# Substitutions in a nanobody designed against ClpS

The target is the ATP-dependent Clp protease adapter protein ClpS from a Prevotellaceae bacterium.

Target sequence: MSQQGTSVRERQDTHTEAPRSYRVWLLNDDFTPMDFVVEILCGLFDKAPVIAENIMMRVHRSGRAVAGVYSFDVAHSKAEKAMRLAREHQYPLRLEVTED

Starting nanobody, numbered sequentially along the chain: QVQLQESGGGLVQAGGSLRLSCAASERINDKYSMGWFRQGPGKEREFAAAITLLGSLTYYADSVKGRFTISRDNDKNTVYLQMNSLKPDDTAVYYCAASRKVLVRGYGDPEEYDYWGQGTQVTVSS

Here is the predicted structure of the unmutated complex.
Amino acid sequence: MSQQGTSVRERQDTHTEAPRSYRVWLLNDDFTPMDFVVEILCGLFDKAPVIAENIMMRVHRSGRAVAGVYSFDVAHSKAEKAMRLAREHQYPLRLEVTED
Amino acid sequence: QVQLQESGGGLVQAGGSLRLSCAASERINDKYSMGWFRQGPGKEREFAAAITLLGSLTYYADSVKGRFTISRDNDKNTVYLQMNSLKPDDTAVYYCAASRKVLVRGYGDPEEYDYWGQGTQVTVSS
């Protein structure tokens, strides 16, 4: 059975475009506690605890990992809030936002 | 230096409910992990419940799991311990505690907490 290739949508009624998605990266450093990273993943990025720990370990092992994928405004807002909280606790944690 | 004041203790019959409150002298959201500990007659202080710095994770001792619920009201800088289905073994002085650390691990260790309330007595009669 062959899959039909992609085609331009020809229906009129509405123009729909998938919203651009933005990836929020957590970057590793030597000073931010692992427990802090798990907490922000749960509290700011809505990850279940087991998932948050897996992401945290990936940051540690690979230098960075994705915290989540969101719209432009949500991704930037979450990254900024995470870094603001980190600075309040004197942690140098960095997050970056890139187009998905 | 946050100051913590517990309230809501008292005498209650077995099977009853009680809600403890812990008022903090300053903002606790984003600043403190919070815990409840208790010390029964002739026993060492033991962990009961904890809520993490952002309030995203809660933890309970096995002896209270399913009966106790920790929560907080960030607008009032207050942490609560809702205690349901109380048993005589729950009789203790209950202490509220705060830590500047994010305690995802170590939440049950009293040495991880820097600030303590004076305690409130809970007595569960049979």

Every structure and outcome here is computed, and none has been confirmed by experiment.

## I to L at position 28 and V to L at position 102

Do these two substitutions improve predicted binding?

Result: No, the variant is predicted to bind worse. In the starting binder, I28 in CDR1 has no steady target contact, while V102 in CDR3 rests against the target's D35, F36 and E39. The variant has no reliable pose, and either leucine could be responsible.

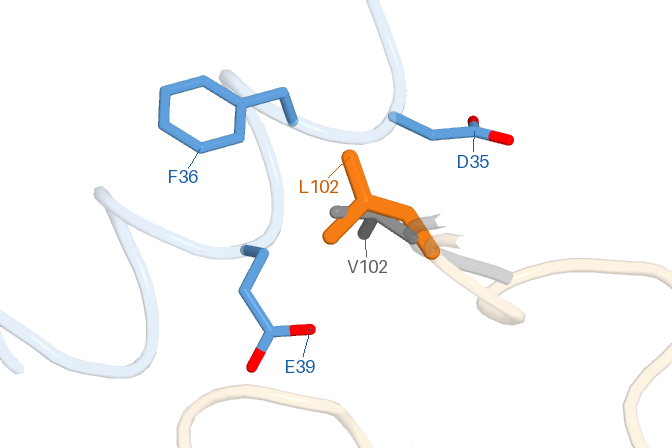
V to L at position 102 near target D35, F36 and E39, with the old side chain gray, the new one orange and target residues blue. In every panel, a dashed line is a polar contact in that particular model; the text goes by what most predictions agree on, which may be fewer bonds.

## L to N at position 54

If we introduce asparagine here, should we expect an improvement?

Result: No, expect a steep decline. The binder's L54, in CDR2, lies against target E39, I40, L44 and L85, and its backbone hydrogen-bonds to E39. With asparagine, no convincing complex emerges. A polar amide is probably a poor match for this largely hydrophobic patch.

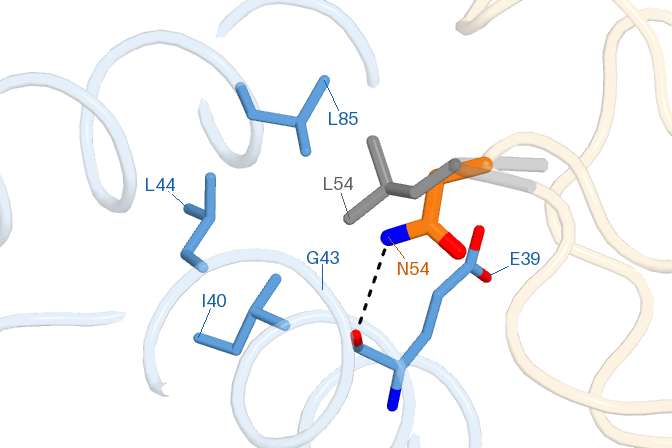
L to N at position 54, with target E39, I40, G43, L44 and L85.

## R to Q at position 100

Might this change make the nanobody a weaker binder?

Result: Not weaker, just about equivalent in the prediction. Arginine and glutamine at this CDR3 position both merely graze target H89, so the positive charge seems to contribute little. The starting sequence remains the working design.

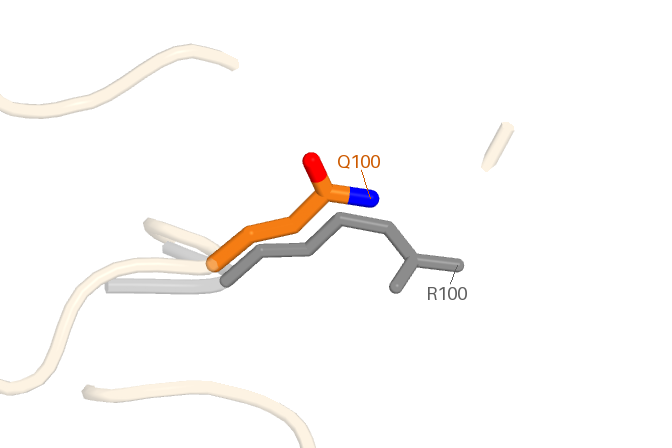
R to Q at position 100, with no target residue close enough to draw.

## L to I at position 54

Does isoleucine make the binder hold the target better?

Result: Yes, predicted binding goes up. I54 keeps the backbone hydrogen bond to target E39 and the packing on E39, I40 and L85, though it gives up L44. The binder's G55 and S56 also gain backbone hydrogen bonds to E39. Isoleucine branches close to the main chain, which may settle the loop around that glutamate. I54 joins the working design.

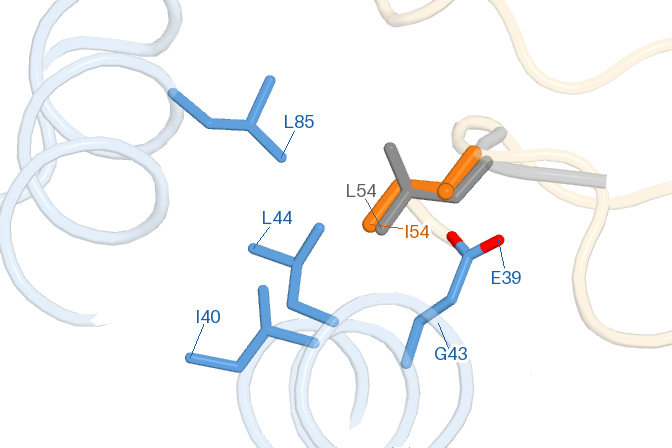
L to I at position 54, with target E39, I40, G43, L44 and L85.

## L to N at position 103

Should we expect asparagine at this CDR3 position to help?

Result: No, expect a large decline. The binder's L103 only brushes target D35, and N103 makes no steady contact. Next door, however, V104 loses its backbone hydrogen bond to D35 and its packing on target V38. Leucine may help shape the loop.

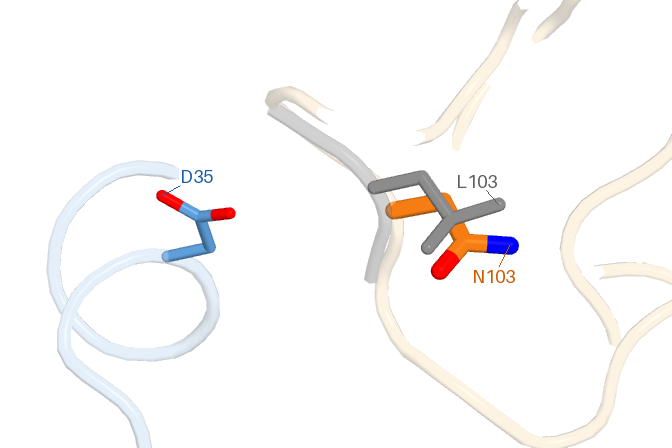
L to N at position 103, beside target D35.

## V to I at position 104

Would this substitution weaken binding?

Result: Not weaker; stronger, in fact, according to the prediction. Like valine, this CDR3 isoleucine packs on target D35 and V38 and hydrogen-bonds to D35 through its backbone. The partners are unchanged, so the extra carbon may simply fill the space better. I104 is carried forward.

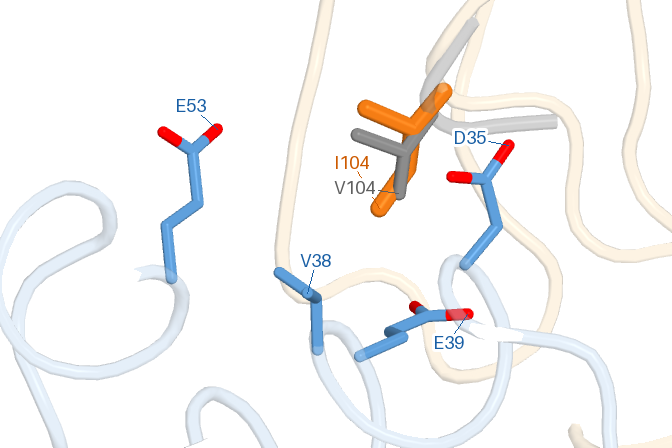
V to I at position 104, with target D35, V38, E39 and E53.

## L to N at position 103, alongside I104

With I104 in place, does asparagine improve binding?

Result: No, the variant is predicted to bind worse. Both side chains at 103 barely reach target D35. The binder's I104 gains packing on target E39, and R105 on D35, so the contacts do not explain the decline. L103 stays.

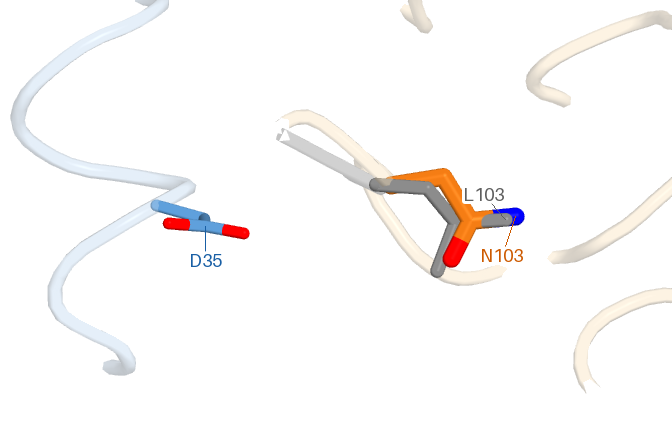
L to N at position 103, next to target D35.

## S to E at position 56

If we put glutamate here, should the binder improve?

Result: No, expect a sharp drop. S56 in CDR2 hydrogen-bonds to target E39 through both side chain and backbone, and touches C42. The variant yields no trustworthy pose. Glutamate would bring a longer, negative side chain up to E39, making repulsion a likely cause.

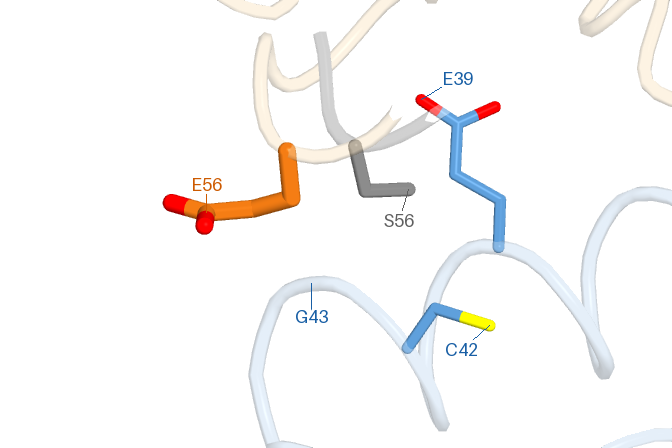
S to E at position 56, with target E39, C42 and G43.

## L to W at position 57

Does tryptophan here make for a weaker binder?

Result: Yes, a much weaker one is predicted. L57 in CDR2 packs on target P49. Tryptophan keeps that contact and adds C42, while the binder's S56 gains a hydrogen bond to the backbone of target G43. But I104 in CDR3 loses its backbone bond to target D35, suggesting that the large ring shifts how the nanobody sits.

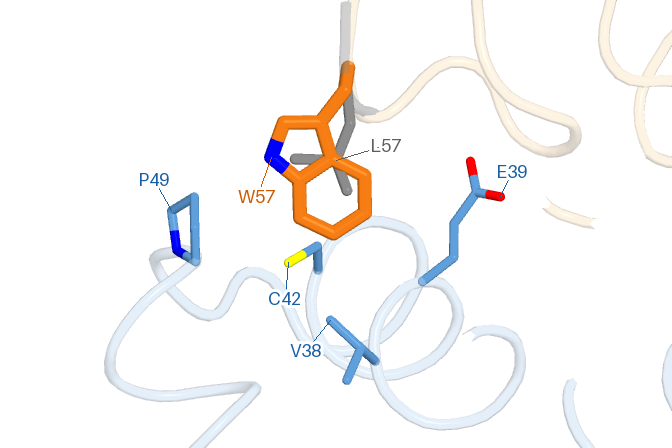
L to W at position 57, with target V38, E39, C42 and P49.

## S to A at position 56 and L to N at position 103

Does this pair bind the target better?

Result: No, predicted binding falls. A56 lacks serine's hydroxyl bond to target E39, but keeps the backbone bond and packs on E39 and C42. N103, like leucine, just skims target D35. The binder's I54 trades target I40 for G43 and L44, and I104 picks up E39. Since N103 alone already lowers predicted binding, alanine need not be at fault.

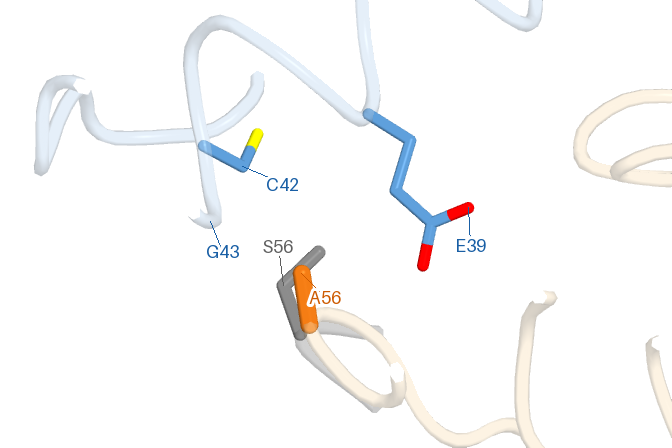
S to A at position 56, with target E39, C42 and G43.

## L to I at position 53 and R to T at position 105

Should we expect a gain from these two substitutions?

Result: No, expect a large loss. The binder's L53, in CDR2, packs on target H89 and makes a backbone hydrogen bond to E39. R105, in CDR3, holds target D35 through a backbone hydrogen bond and a salt bridge. Threonine cannot supply that charge, but with two changes and no dependable pose, the cause stays open.

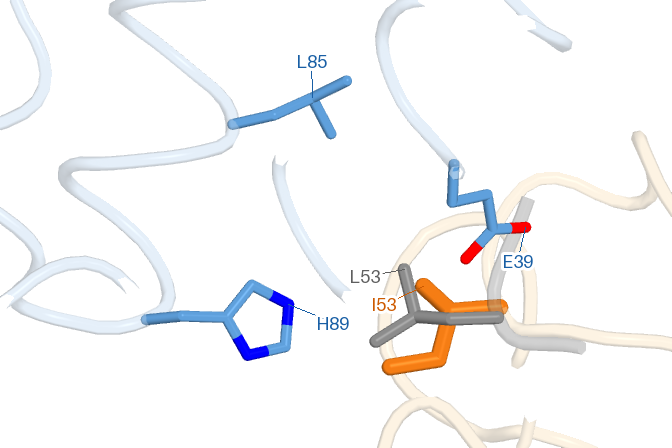
L to I at position 53, with target E39, L85 and H89.

## S to F at position 56

Might phenylalanine here weaken the binder?

Result: Yes, predicted binding is far weaker. F56 keeps the backbone bond to target E39 but loses the hydroxyl bond and the C42 contact, lying instead against E39, G43, L44 and L85. The binder's D30 gains packing on target H89, and I54 on F36, while R27 loses its salt bridge to target E88. The ring seems to fit only by displacing the binder.

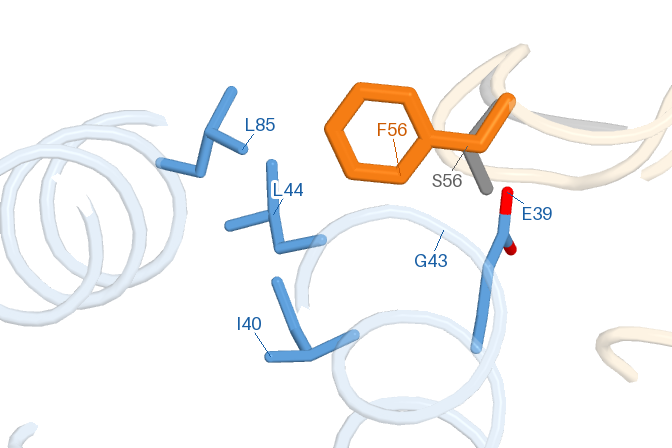
S to F at position 56, with the old binder laid onto the new pose and target E39, I40, G43, L44 and L85 drawn.

## R to F at position 27 and D to F at position 30

Do two phenylalanines in CDR1 improve binding?

Result: No, the variant is predicted to bind far worse. R27's salt bridge to target E88 disappears, and F27 finds no steady partner. F30 repeats what aspartate did, packing on target L85 and making a backbone hydrogen bond to H89. The binder's I104 gains packing on target E39, but T52 loses its own, and I54 loses L85. The missing salt bridge is a plausible contributor, though neither substitution is tested alone.

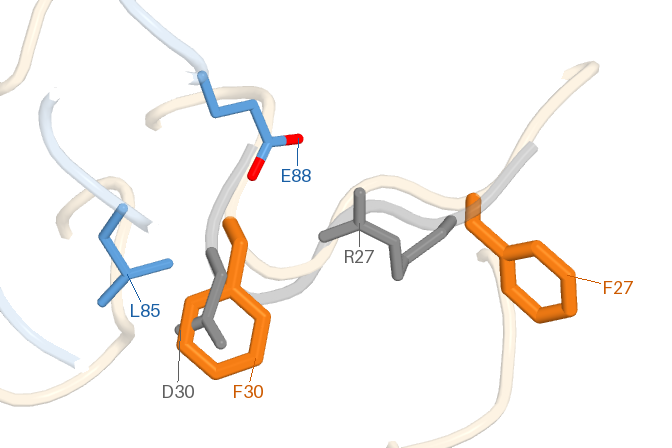
R to F at position 27 and D to F at position 30, with target L85 and E88.

## D to L at position 30 and L to V at position 57

If we make both changes, should we expect a better binder?

Result: No, expect a much poorer one. In the working design, D30 meets target L85 and H89, and L57 rests on target P49. Leucine might seem a natural partner for L85, and valine only shortens a hydrophobic side chain, yet no credible pose emerges to show what happens.

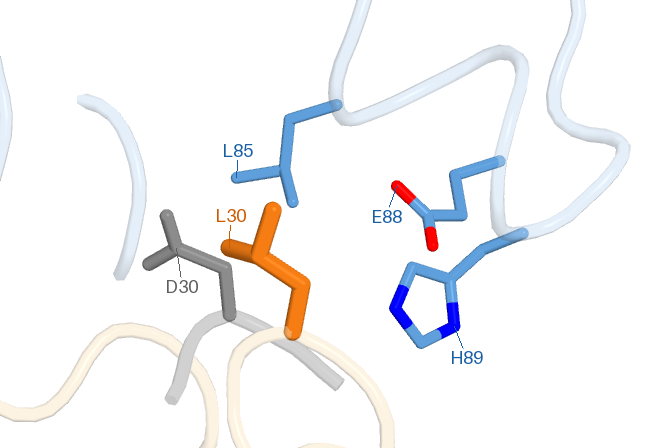
D to L at position 30, with target L85, E88 and H89.

## V to P at position 102

Would proline here make binding weaker?

Result: Yes, a weaker binder is predicted. P102 keeps valine's contacts with target D35 and F36 but exchanges E39 for P33. The binder's I104 gains packing on E39, while S56 loses its backbone bond to it. Proline's rigid ring may reshape CDR3 enough to disturb how both loops meet that glutamate.

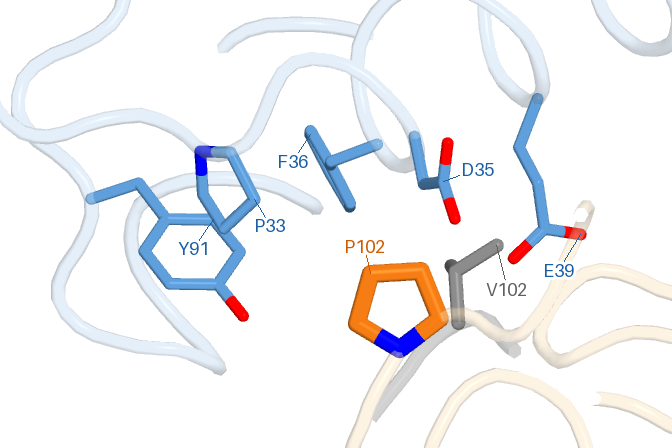
V to P at position 102, with target P33, D35, F36, E39 and Y91.

## I to M at position 54

Does methionine give a better hold on the target?

Result: No, predicted binding declines. M54 keeps the backbone bond to target E39 and the packing on E39, I40 and L85, and adds G43 and L44. The wider reach does not pay off, perhaps because a flexible chain steadies the loop less well than isoleucine.

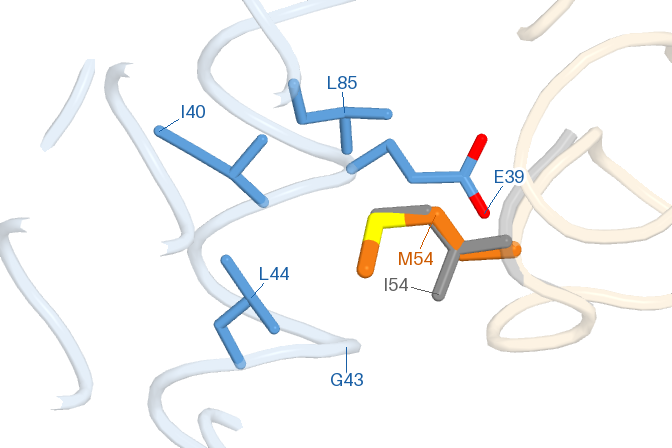
I to M at position 54, with target E39, I40, G43, L44 and L85.

## S to A at position 56 and V to S at position 102

Should we expect this pair to improve the binder?

Result: Yes, an improvement is expected. A56 gives up serine's hydrogen bonds to target E39 and packs on E39 and C42. S102 keeps valine's contact with target D35, drops F36, and hydrogen-bonds to E39 instead of packing on it. The binder's I54 also gains target G43. In effect, a hydroxyl partner for E39 moves from CDR2 to CDR3. Neither substitution can take sole credit, and both enter the working design.

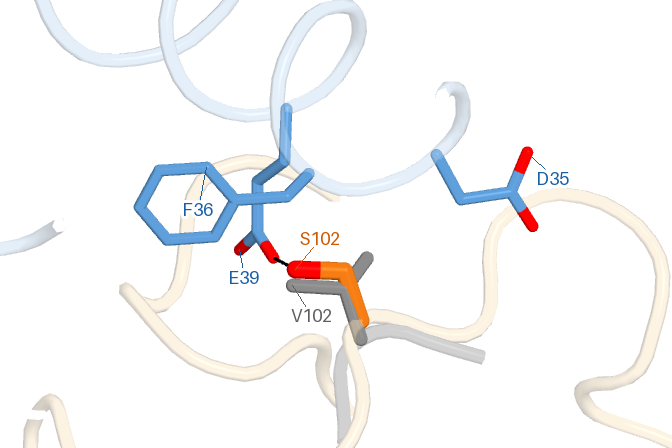
V to S at position 102, with target D35, F36 and E39.

## T to M at position 52 and I to A at position 104

Might these substitutions weaken binding?

Result: Yes, the prediction is for a weaker binder. In CDR2, M52 still packs on target E39 but lacks threonine's hydrogen bond to it. A104 keeps its hold on target D35 but no longer reaches V38. The binder's L53 gains packing on target F36 and E39, and L57 on E39. Meanwhile, G55 loses its backbone bond to E39, and A56 leaves E39 and C42. Either substitution could account for the decline.

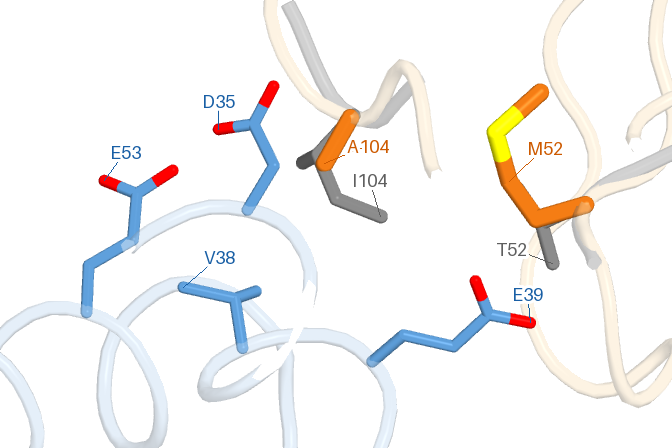
T to M at position 52 and I to A at position 104, with target D35, V38, E39 and E53.

## R to T at position 27 and L to P at position 53

Does this combination bind better?

Result: No, it is predicted to bind far worse, with no reliable pose. Threonine cannot replace R27's salt bridge to target E88. The binder's L53 packs on target H89 and bonds to E39 through its backbone, where proline has no amide hydrogen to donate. Both changes could matter.

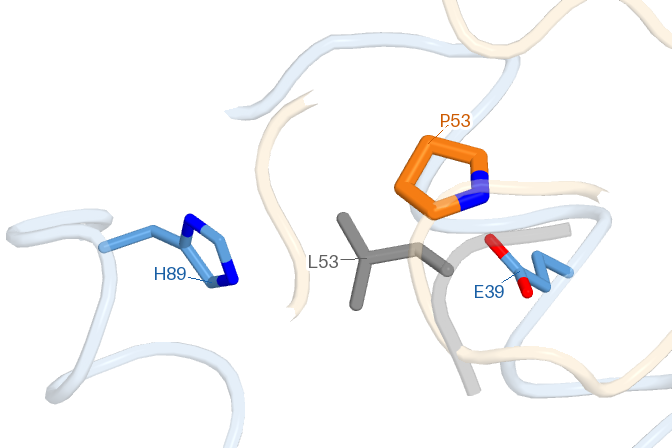
L to P at position 53, with target E39 and H89.

## What the predictions favor against ClpS

The best design carries L to I at position 54, S to A at position 56, V to S at position 102 and V to I at position 104. It is predicted to bind far better than the starting nanobody, with a confidently modelled interface.

Final sequence: QVQLQESGGGLVQAGGSLRLSCAASERINDKYSMGWFRQGPGKEREFAAAITLIGALTYYADSVKGRFTISRDNDKNTVYLQMNSLKPDDTAVYYCAASRKSLIRGYGDPEEYDYWGQGTQVTVSS

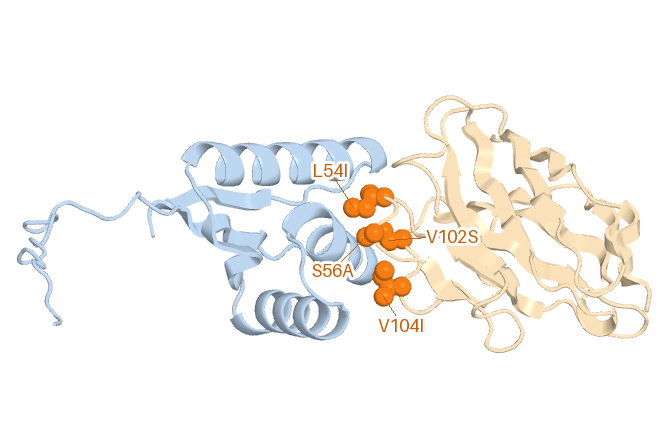
The final complex, with the target pale blue, the binder pale orange and side chains that differ from the start as orange spheres.

The predictions favor surrounding target E39, a helical glutamate, with hydrogen bonds. These come from the backbones of binder L53, I54 and G55 and the hydroxyls of T52 and S102. Position 54 needs a hydrophobic side chain for target I40 and L85, with isoleucine the best of those tried. Position 56 favors something small and uncharged, with alanine succeeding in combination with S102.

In CDR3, the backbones of I104 and R105 hold target D35, and isoleucine at 104 suits target V38. Leucine is preferred to asparagine at 103 despite its minimal contact. Two arginines pair with target glutamates: R27 with E88, and R105 with E53 in the final model, in place of D35. Both look worth keeping, as does D30 against target L85 and H89, though all three are only replaced in double variants.

The predictions argue against asparagine at 54, glutamate at 56, large aromatic rings at 56 or 57, and proline at 102. Extra contacts alone are a poor guide: this target appears to favor compact side chains that let both loops stay seated on E39 and D35.